# Editing a minibinder against an Acidobacteriota cupin

Our target was a cupin type-1 domain-containing protein from an Acidobacteriota bacterium.

Target sequence: MVMRKWITRTLGALLLGSVTAALGSGSGRNPARTKATGAEPEAKEAMVEHFDAATVEKAFATGKPLLDDSGGRNFKVMGLRRDSPGVVEVHNTDTDIFYVVEDGATFLTGGTLAGGEHTAPDEVRGGTLVGAETRHLAKGDVIVIPKGVPHWFKEVPGSIQYFVVKVR

Starting minibinder: MKELIKELKELTKELKELAEEEEGEDYQKLADLVDSADKTFDAYEKKVPNLSEKEKAQVLKIGIKLQEAIERHEKKHA

In silico complex, binder last:
């Protein structure tokens, strides 16, 4: 069947978008991104990564990783916040380690997944869990979810903030 | 198919850069799509030319989502 001509249209949009984005970003936005010193504590020759409390709090607020898996890392470090229930997730290549920083949630693990969709070859999202174990995660709790084990934030009465390490 | 996946990986990288302009839920939606795309294209690049029709359809579906996300972001900031 006819392949969508997505690439040609996208390349055209990228060329137009790139010119526009470059003009917009280059013309009026020259903040001190070129600042050479003081940007990171211990950043010179250290292989140690240190994030102060303010940086960690910002990660919870923005949802952006403290460390992503670029540069060959087999792990990610994140601060996450939920104000509502999630969907079922299965990560066949990641073990998830959660530390609950604030509030809590009703959290289901294991059981048999009914339905769901592969969002990537080793990733499933959605569906329902049958026969899962129910836990009530609370501040101070640690839970380790091995590769291939389904998990679901089923109820979030207020919110939950949790520190996450994902390991391959 | 191999060339398409290569181009889609570049598009994924572009969306990852654009996602840094967002925060909170808006960031998370883009980051989830980027993660899905990265994992899919990395895995399927290794399997070319042996992708099933379902796998080929998933490549196209994710590619459409990437394009739509970039276009939405451009309109928001136009």
């Amino acid at each position: 069947m006819v392949m969508r001509k997505w690439i040609t249209r996208t390349l055209g949009a990228l060329l137009l978008g790139s010119v526009t984005a470059a003009l917009g970003s280059g013309s009026g936005r020259n903040p001190a991104r070129t600042k050479a010193t003081g940007a990171e504590p211990e950043a010179k020759e250290a292989m140690v990564e240190h994030f102060d409390a303010a940086t960690v709090e910002k990660a919870f607020a923005t949802g952006k990783p403290l460390l992503d898996d670029s540069g060959g890392r087999n792990f990610k470090v994140m601060g996450l916040r939920r104000d509502s229930p999630g969907v079922v997730e299965v990560h066949n290549t990641d073990t998830d380690i959660f530390y609950v920083v604030e509030d809590g949630a009703t959290f289901l693990t294991g059981g048999t997944l009914a339905g769901g969709e592969h969002t990537a070859p080793d990733e499933v999202r959605g569906g329902t869990l049958v026969g899962a174990e129910t836990r009530h995660l609370a501040k101070g709790d640690v839970i380790v979810i091995p590769k291939g084990v389904p998990h679901w934030f089923k109820e979030v009465p207020g919110s939950i903030q949790y520190f996450v390490v994902k390991v391959r | 198919m191999k060339e398409l996946i290569k181009e889609l990986k570049e598009l994924t990288k572009e969306l990852k850069e654009l996602a840094e302009e967002e925060e909170g839920e808006d960031y998370q939606k883009l980051a989830d799509l980027v993660d899905s795309a990265d994992k899919t294209f990395d895995a399927y690049e290794k399997k070319v030319p042996n992708l099933s029709e379902k796998e080929k359809a998933q490549v196209l579906k994710i590619g459409i989502k990437l394009q739509e996300a970039i276009e939405r972001h451009e309109k928001k900031h136009a």

Every structure and binding effect you will meet here was computed, and none was measured.

## E22W+S36R+K61H

We began with E22W+S36R+K61H, which was predicted to bind far more weakly than its parent, the starting design. In the parent, binder E22 had a backbone hydrogen bond with target K64, binder S36 hydrogen-bonded to the backbone of target T119, and binder K61 formed a salt bridge with target E117. The variant could not be placed reliably, so we could not tell which disruption mattered.

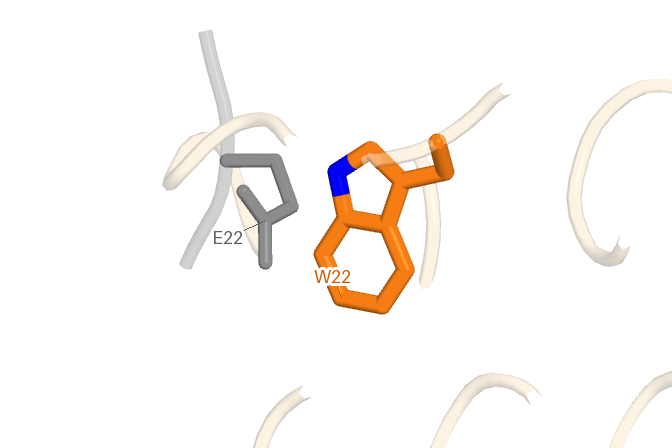
E22W on the parent's pose, with no target residue near enough to draw; close-ups show old side chains in gray, new ones in orange and target residues in blue. In every panel, a dashed line is a polar contact in that particular model; the discussion ignores those that don't recur across predictions.

## L11Y+E20H+T40Q

L11Y+E20H+T40Q was predicted to impair binding greatly, and its position on the target was uncertain. Binder L11 had lacked a lasting contact, but E20 had paired with target K64, and T40 had rested against target P121. Histidine cannot supply glutamate's negative charge, one plausible cause among these edits.

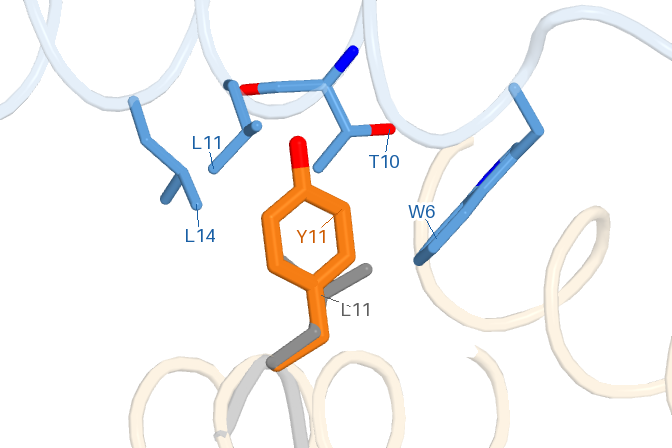
L11Y laid onto the parent's pose, near target W6, T10, L11 and L14.

## Q58L

With Q58L, in the binder's third helix, the modelled interface improved. Glutamine had hydrogen-bonded to the backbone of target H118, whereas leucine settled against target A120. The binder shifted, and its K16 lost a salt bridge to target D68. Nonpolar contact with this strand was apparently worth more than those polar bonds. This variant became the parent.

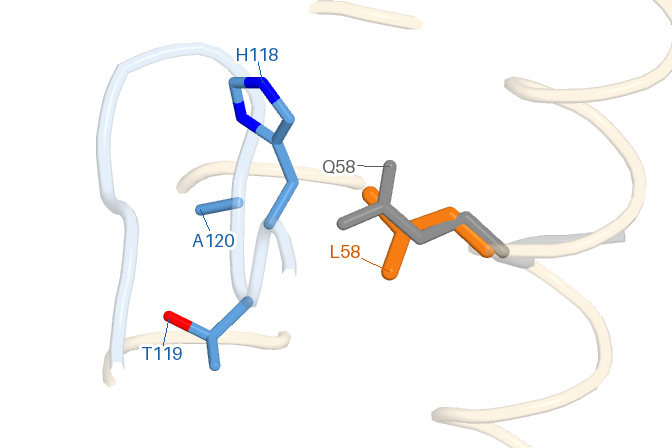
Q58L beside target H118, T119 and A120, with the old binder laid onto the new pose.

## Q28M+G63V+R72K

Q28M+G63V+R72K was predicted to bind more tightly. At binder position 28, in the second helix, a glancing contact with target G63 and L80 became firmer packing on the target's G63. The binder's own G63 had only grazed target L11, and valine now leaned against it. Position 72 stayed clear of the target. Added hydrophobic contact was a reasonable explanation, though the pose also moved and no edit was tested alone. All three were carried forward.

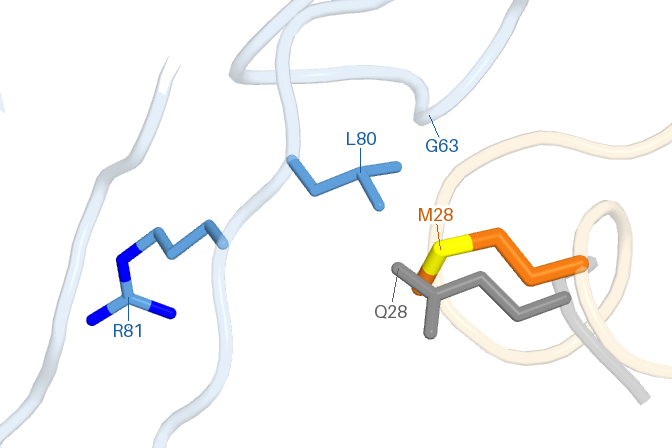
Q28M with target G63, L80 and R81.

## Y27T+L60T

Y27T+L60T was expected to be a much weaker binder, and it yielded no trustworthy complex. Binder Y27 had lain across the target loop of G63, K64 and P65, while binder L60 had met target L11 and L15. Threonine is shorter and more polar, so it probably could not cover the same surface. The parent stayed.

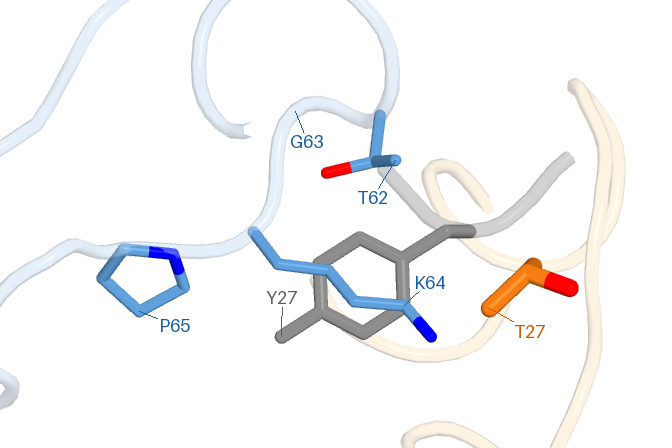
Y27T laid onto the parent's pose, by target T62, G63, K64 and P65.

## K16N+Y44F

The modelled interface deteriorated sharply with K16N+Y44F, leaving the binding arrangement unresolved. Binder K16 no longer had a stable target partner in this parent, and binder Y44 had rested on target P121. Phenylalanine keeps the ring and loses only the hydroxyl, so the known contacts did not explain a loss this large.

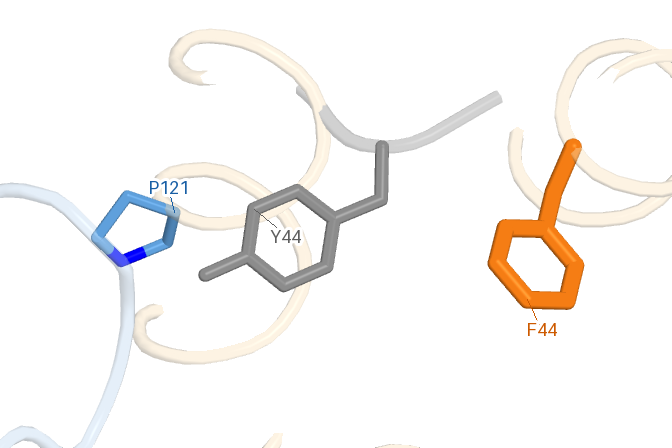
Y44F laid onto the parent's pose, next to target P121.

## K16R+Y27Q

For K16R+Y27Q, predicted binding was far weaker, again without a dependable pose. Arginine preserved the charge at binder position 16, while glutamine removed the ring that had covered target G63 to P65. Both variants lacking Y27 had now fared badly, which suggested that this loop favored a broad aromatic face, although each carried a second edit.

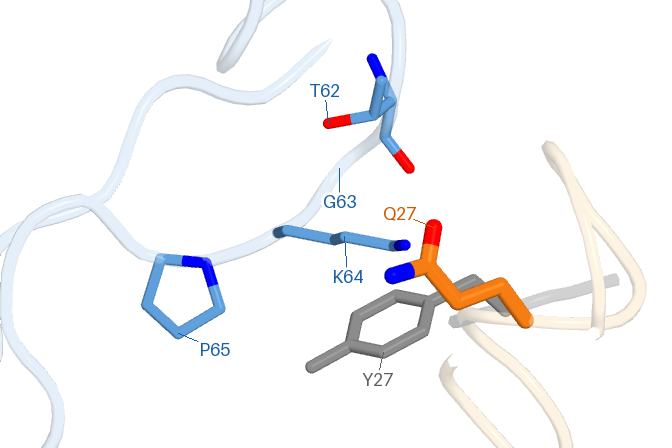
Y27Q laid onto the parent's pose, alongside target T62 through P65.

## E7D+Y44L

E7D+Y44L was predicted to impair binding severely. Binder E7, in the first helix, had lain against target W6, and Y44 against target P121. Aspartate shortens the reach, and leucine lacks the flat ring that often suits proline. With no credible placement for the variant, either remained a suspect.

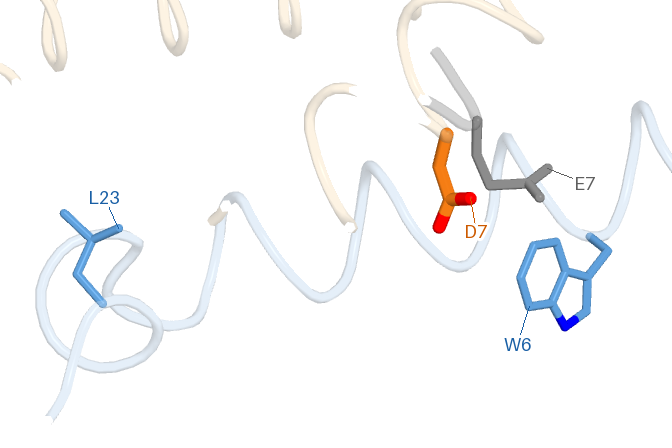
E7D with target W6 and L23.

## K13T+A43L

K13T+A43L was expected to be a far weaker binder. Binder position 13 made no regular target contact before or after. At position 43, alanine had just brushed target P121, and leucine pressed against it. But the binder moved, losing the E14 salt bridge to target R4, the S36 hydrogen bond to target T119 and the L60 contact with target L15. Notice that a local gain came with losses across the interface.

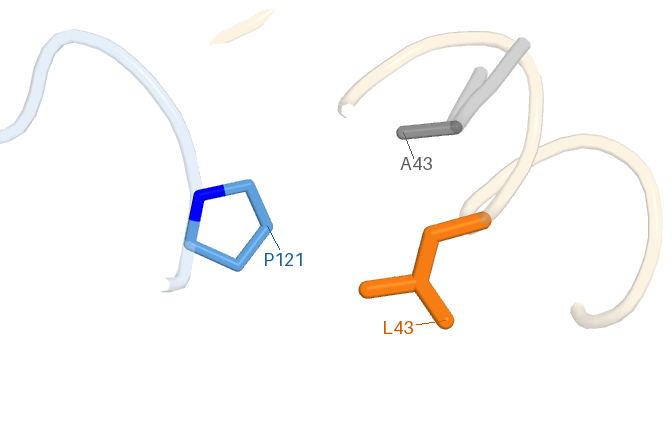
A43L beside target P121.

## M1F

M1F, at the binder's amino terminus, was predicted to bind more weakly. Phenylalanine made fuller contact with target L14 than methionine had, but the pose shifted and binder E14 lost its salt bridge with target R4. The ring may have been accommodated at the expense of the overall fit, and we kept methionine.

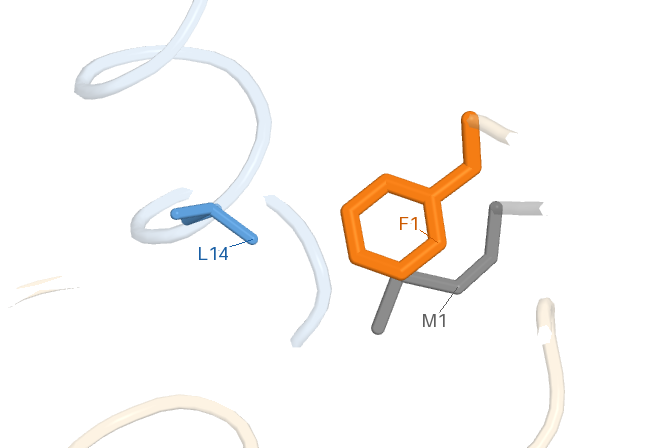
M1F next to target L14.

## G24H+A43I

With G24H+A43I, the modelled interface deteriorated greatly. Binder G24, in the loop after the first helix, had shared a backbone-to-backbone hydrogen bond with target T62. Histidine instead leaned on target A61 and T62, while isoleucine 43 met target P121 more fully than alanine had.

The shifted binder gained contacts along its first helix, including salt bridges to target R9 and D68, but lost the one to target R4. Its E22 and E23 also let go of target K64 and T62. Perhaps the loop needed glycine's flexibility, or position 43 had little room.

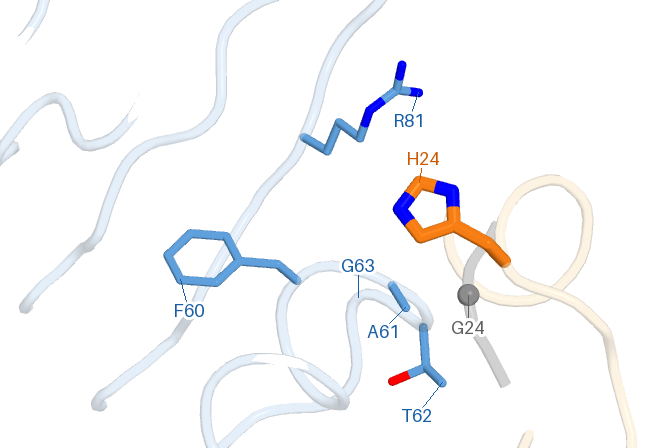
G24H among target F60, A61, T62, G63 and R81.

## D32E+K39R

D32E+K39R, both in the binder's second helix, was predicted to improve binding. Glutamate kept aspartate's salt bridge to target R125 and added packing against it. Lysine 39 had paired with target E123. Arginine reached target D94 and D122 as well, hydrogen-bonded to T93, and lay against A120 and E123.

Arginine's broad, charged tip can engage several carboxylates at once, which plausibly suited this acidic patch, though the edits shared the credit. Binder E14 lost target R4 and binder L60 lost target L15, yet this variant became the parent.

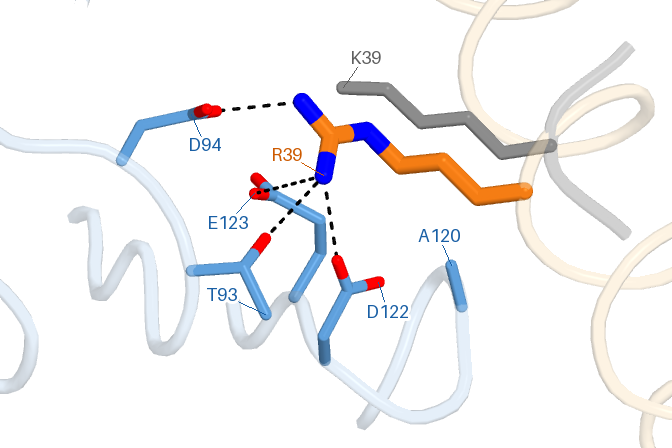
K39R with target T93, D94, A120, D122 and E123.

## L30M+K46Q+L60F

L30M+K46Q+L60F was predicted to bind much more weakly. Binder positions 30 and 46 remained off the interface, and phenylalanine 60 touched target L11 as leucine had. However, the pose changed: binder D35 lost its salt bridge to target K76, L58 left target T119, and K61 lost its hydrogen bond to the target H118 backbone. The larger ring may have displaced the binder, or methionine may have altered its internal packing.

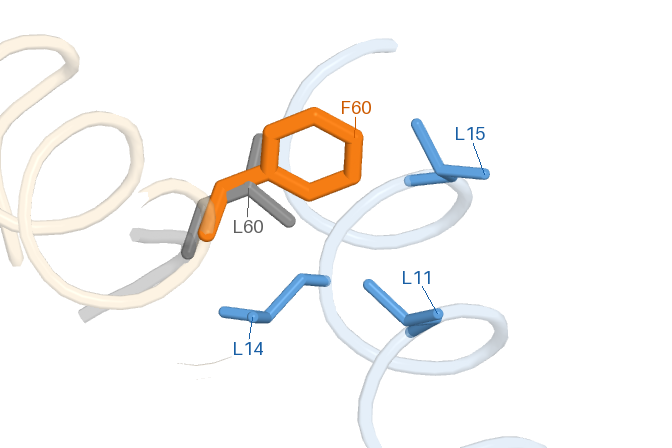
L60F near target L11, L14 and L15, with the old binder laid onto the new pose.

## K46Q

K46Q alone left predicted binding essentially unchanged. Neither side chain engaged the target, although a shift brought binder L11 and E14 against target M3. That pointed to L30M, L60F or their combination as the likelier cause of the previous loss. The parent was retained.

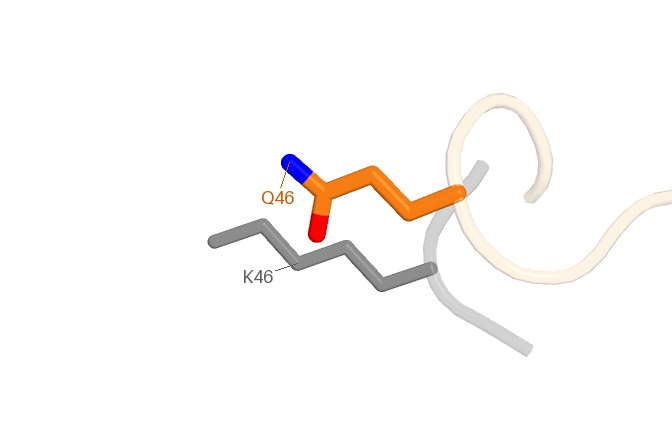
K46Q, with no target residue close enough to draw.

## T40F

T40F was expected to be a far weaker binder, with no convincing pose. Threonine, in the binder's second helix, had sat against target P121, and a phenyl ring was probably too large there. The earlier variant containing T40Q fitted that reading too.

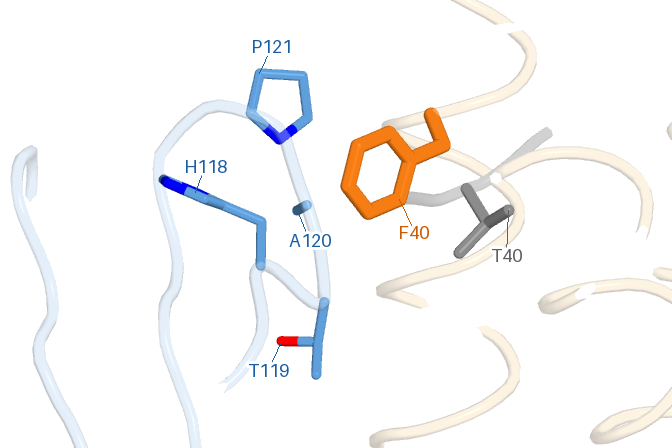
T40F beside target H118, T119, A120 and P121.

## E7T+E23V+G24T

The modelled interface deteriorated markedly with E7T+E23V+G24T. Binder position 7 traded its contact with target W6 for a faint one with T10. Valine 23 only skimmed target A61 and T62, and threonine 24 lost glycine's backbone bond to T62.

The displaced binder gained some packing, including against target L11 and L14, but its E20 and E22 lost their backbone bonds with target K64, and Y27 left target P65. As with G24H, replacing glycine coincided with a loosened grip on this stretch.

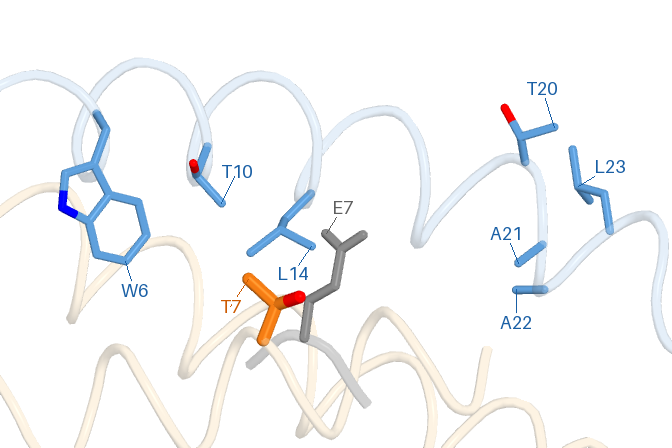
E7T with target W6, T10, L14 and T20 through L23.

## E7D+L11F+L60S

E7D+L11F+L60S was predicted to bind about as tightly as the parent, which we kept. The pose shifted, binder positions 7 and 11 both left target W6, and position 60 left target L11. These contacts therefore looked dispensable. In hindsight, that cast more suspicion on Y44L and Y27T than on their companions E7D and L60T, although the parent had since changed.

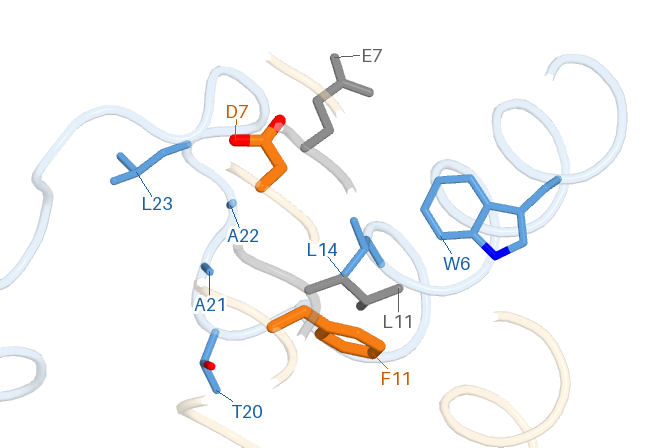
E7D and L11F near target W6, L14 and T20 through L23.

## The final design

The best design carried Q28M+D32E+K39R+Q58L+G63V+R72K. It was predicted to bind far more tightly than the start, with a confidently modelled interface.

Final sequence: MKELIKELKELTKELKELAEEEEGEDYMKLAELVDSADRTFDAYEKKVPNLSEKEKALVLKIVIKLQEAIEKHEKKHA

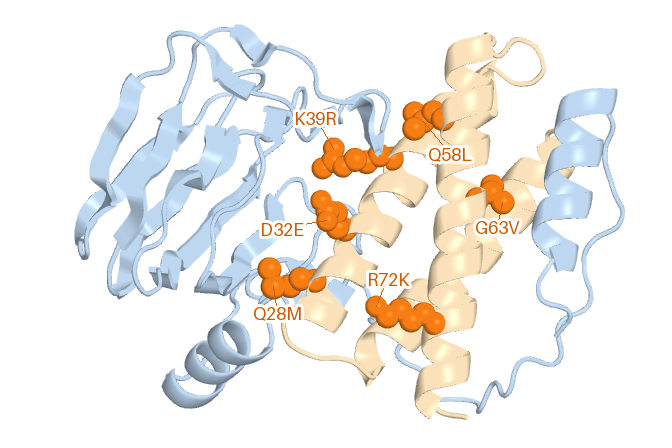
The final complex, with the target pale blue, the binder pale orange and the changed side chains as orange spheres.

## What this target wanted

The predictions favored a binder that gripped two regions. Around target T119 to R125, they favored leucine at binder position 58, the only gain isolated by a single edit. They also favored arginine at 39 facing the acidic patch, together with glutamate at 32 facing R125. Binder D35, S36 and K61 supplied further polar contacts, while a small T40 and Y44 met target P121.

At target T62 to P65, the predictions favored an acidic binder E20, a flexible G24 and an aromatic Y27, with the loop's backbone hydrogen bonds intact. Methionine 28 beside target G63 and valine 63 against the target's amino-terminal helix were favored as part of one group, while contacts from binder positions 7, 11 and 60 seemed more negotiable.

They disfavored bulk at binder position 40, phenylalanine at 1, and variants that enlarged A43 or replaced G24, Y27 or Y44, though those last came only in combinations. Extra contact at one site was repeatedly predicted to be a poor trade when the binder lost its hold elsewhere.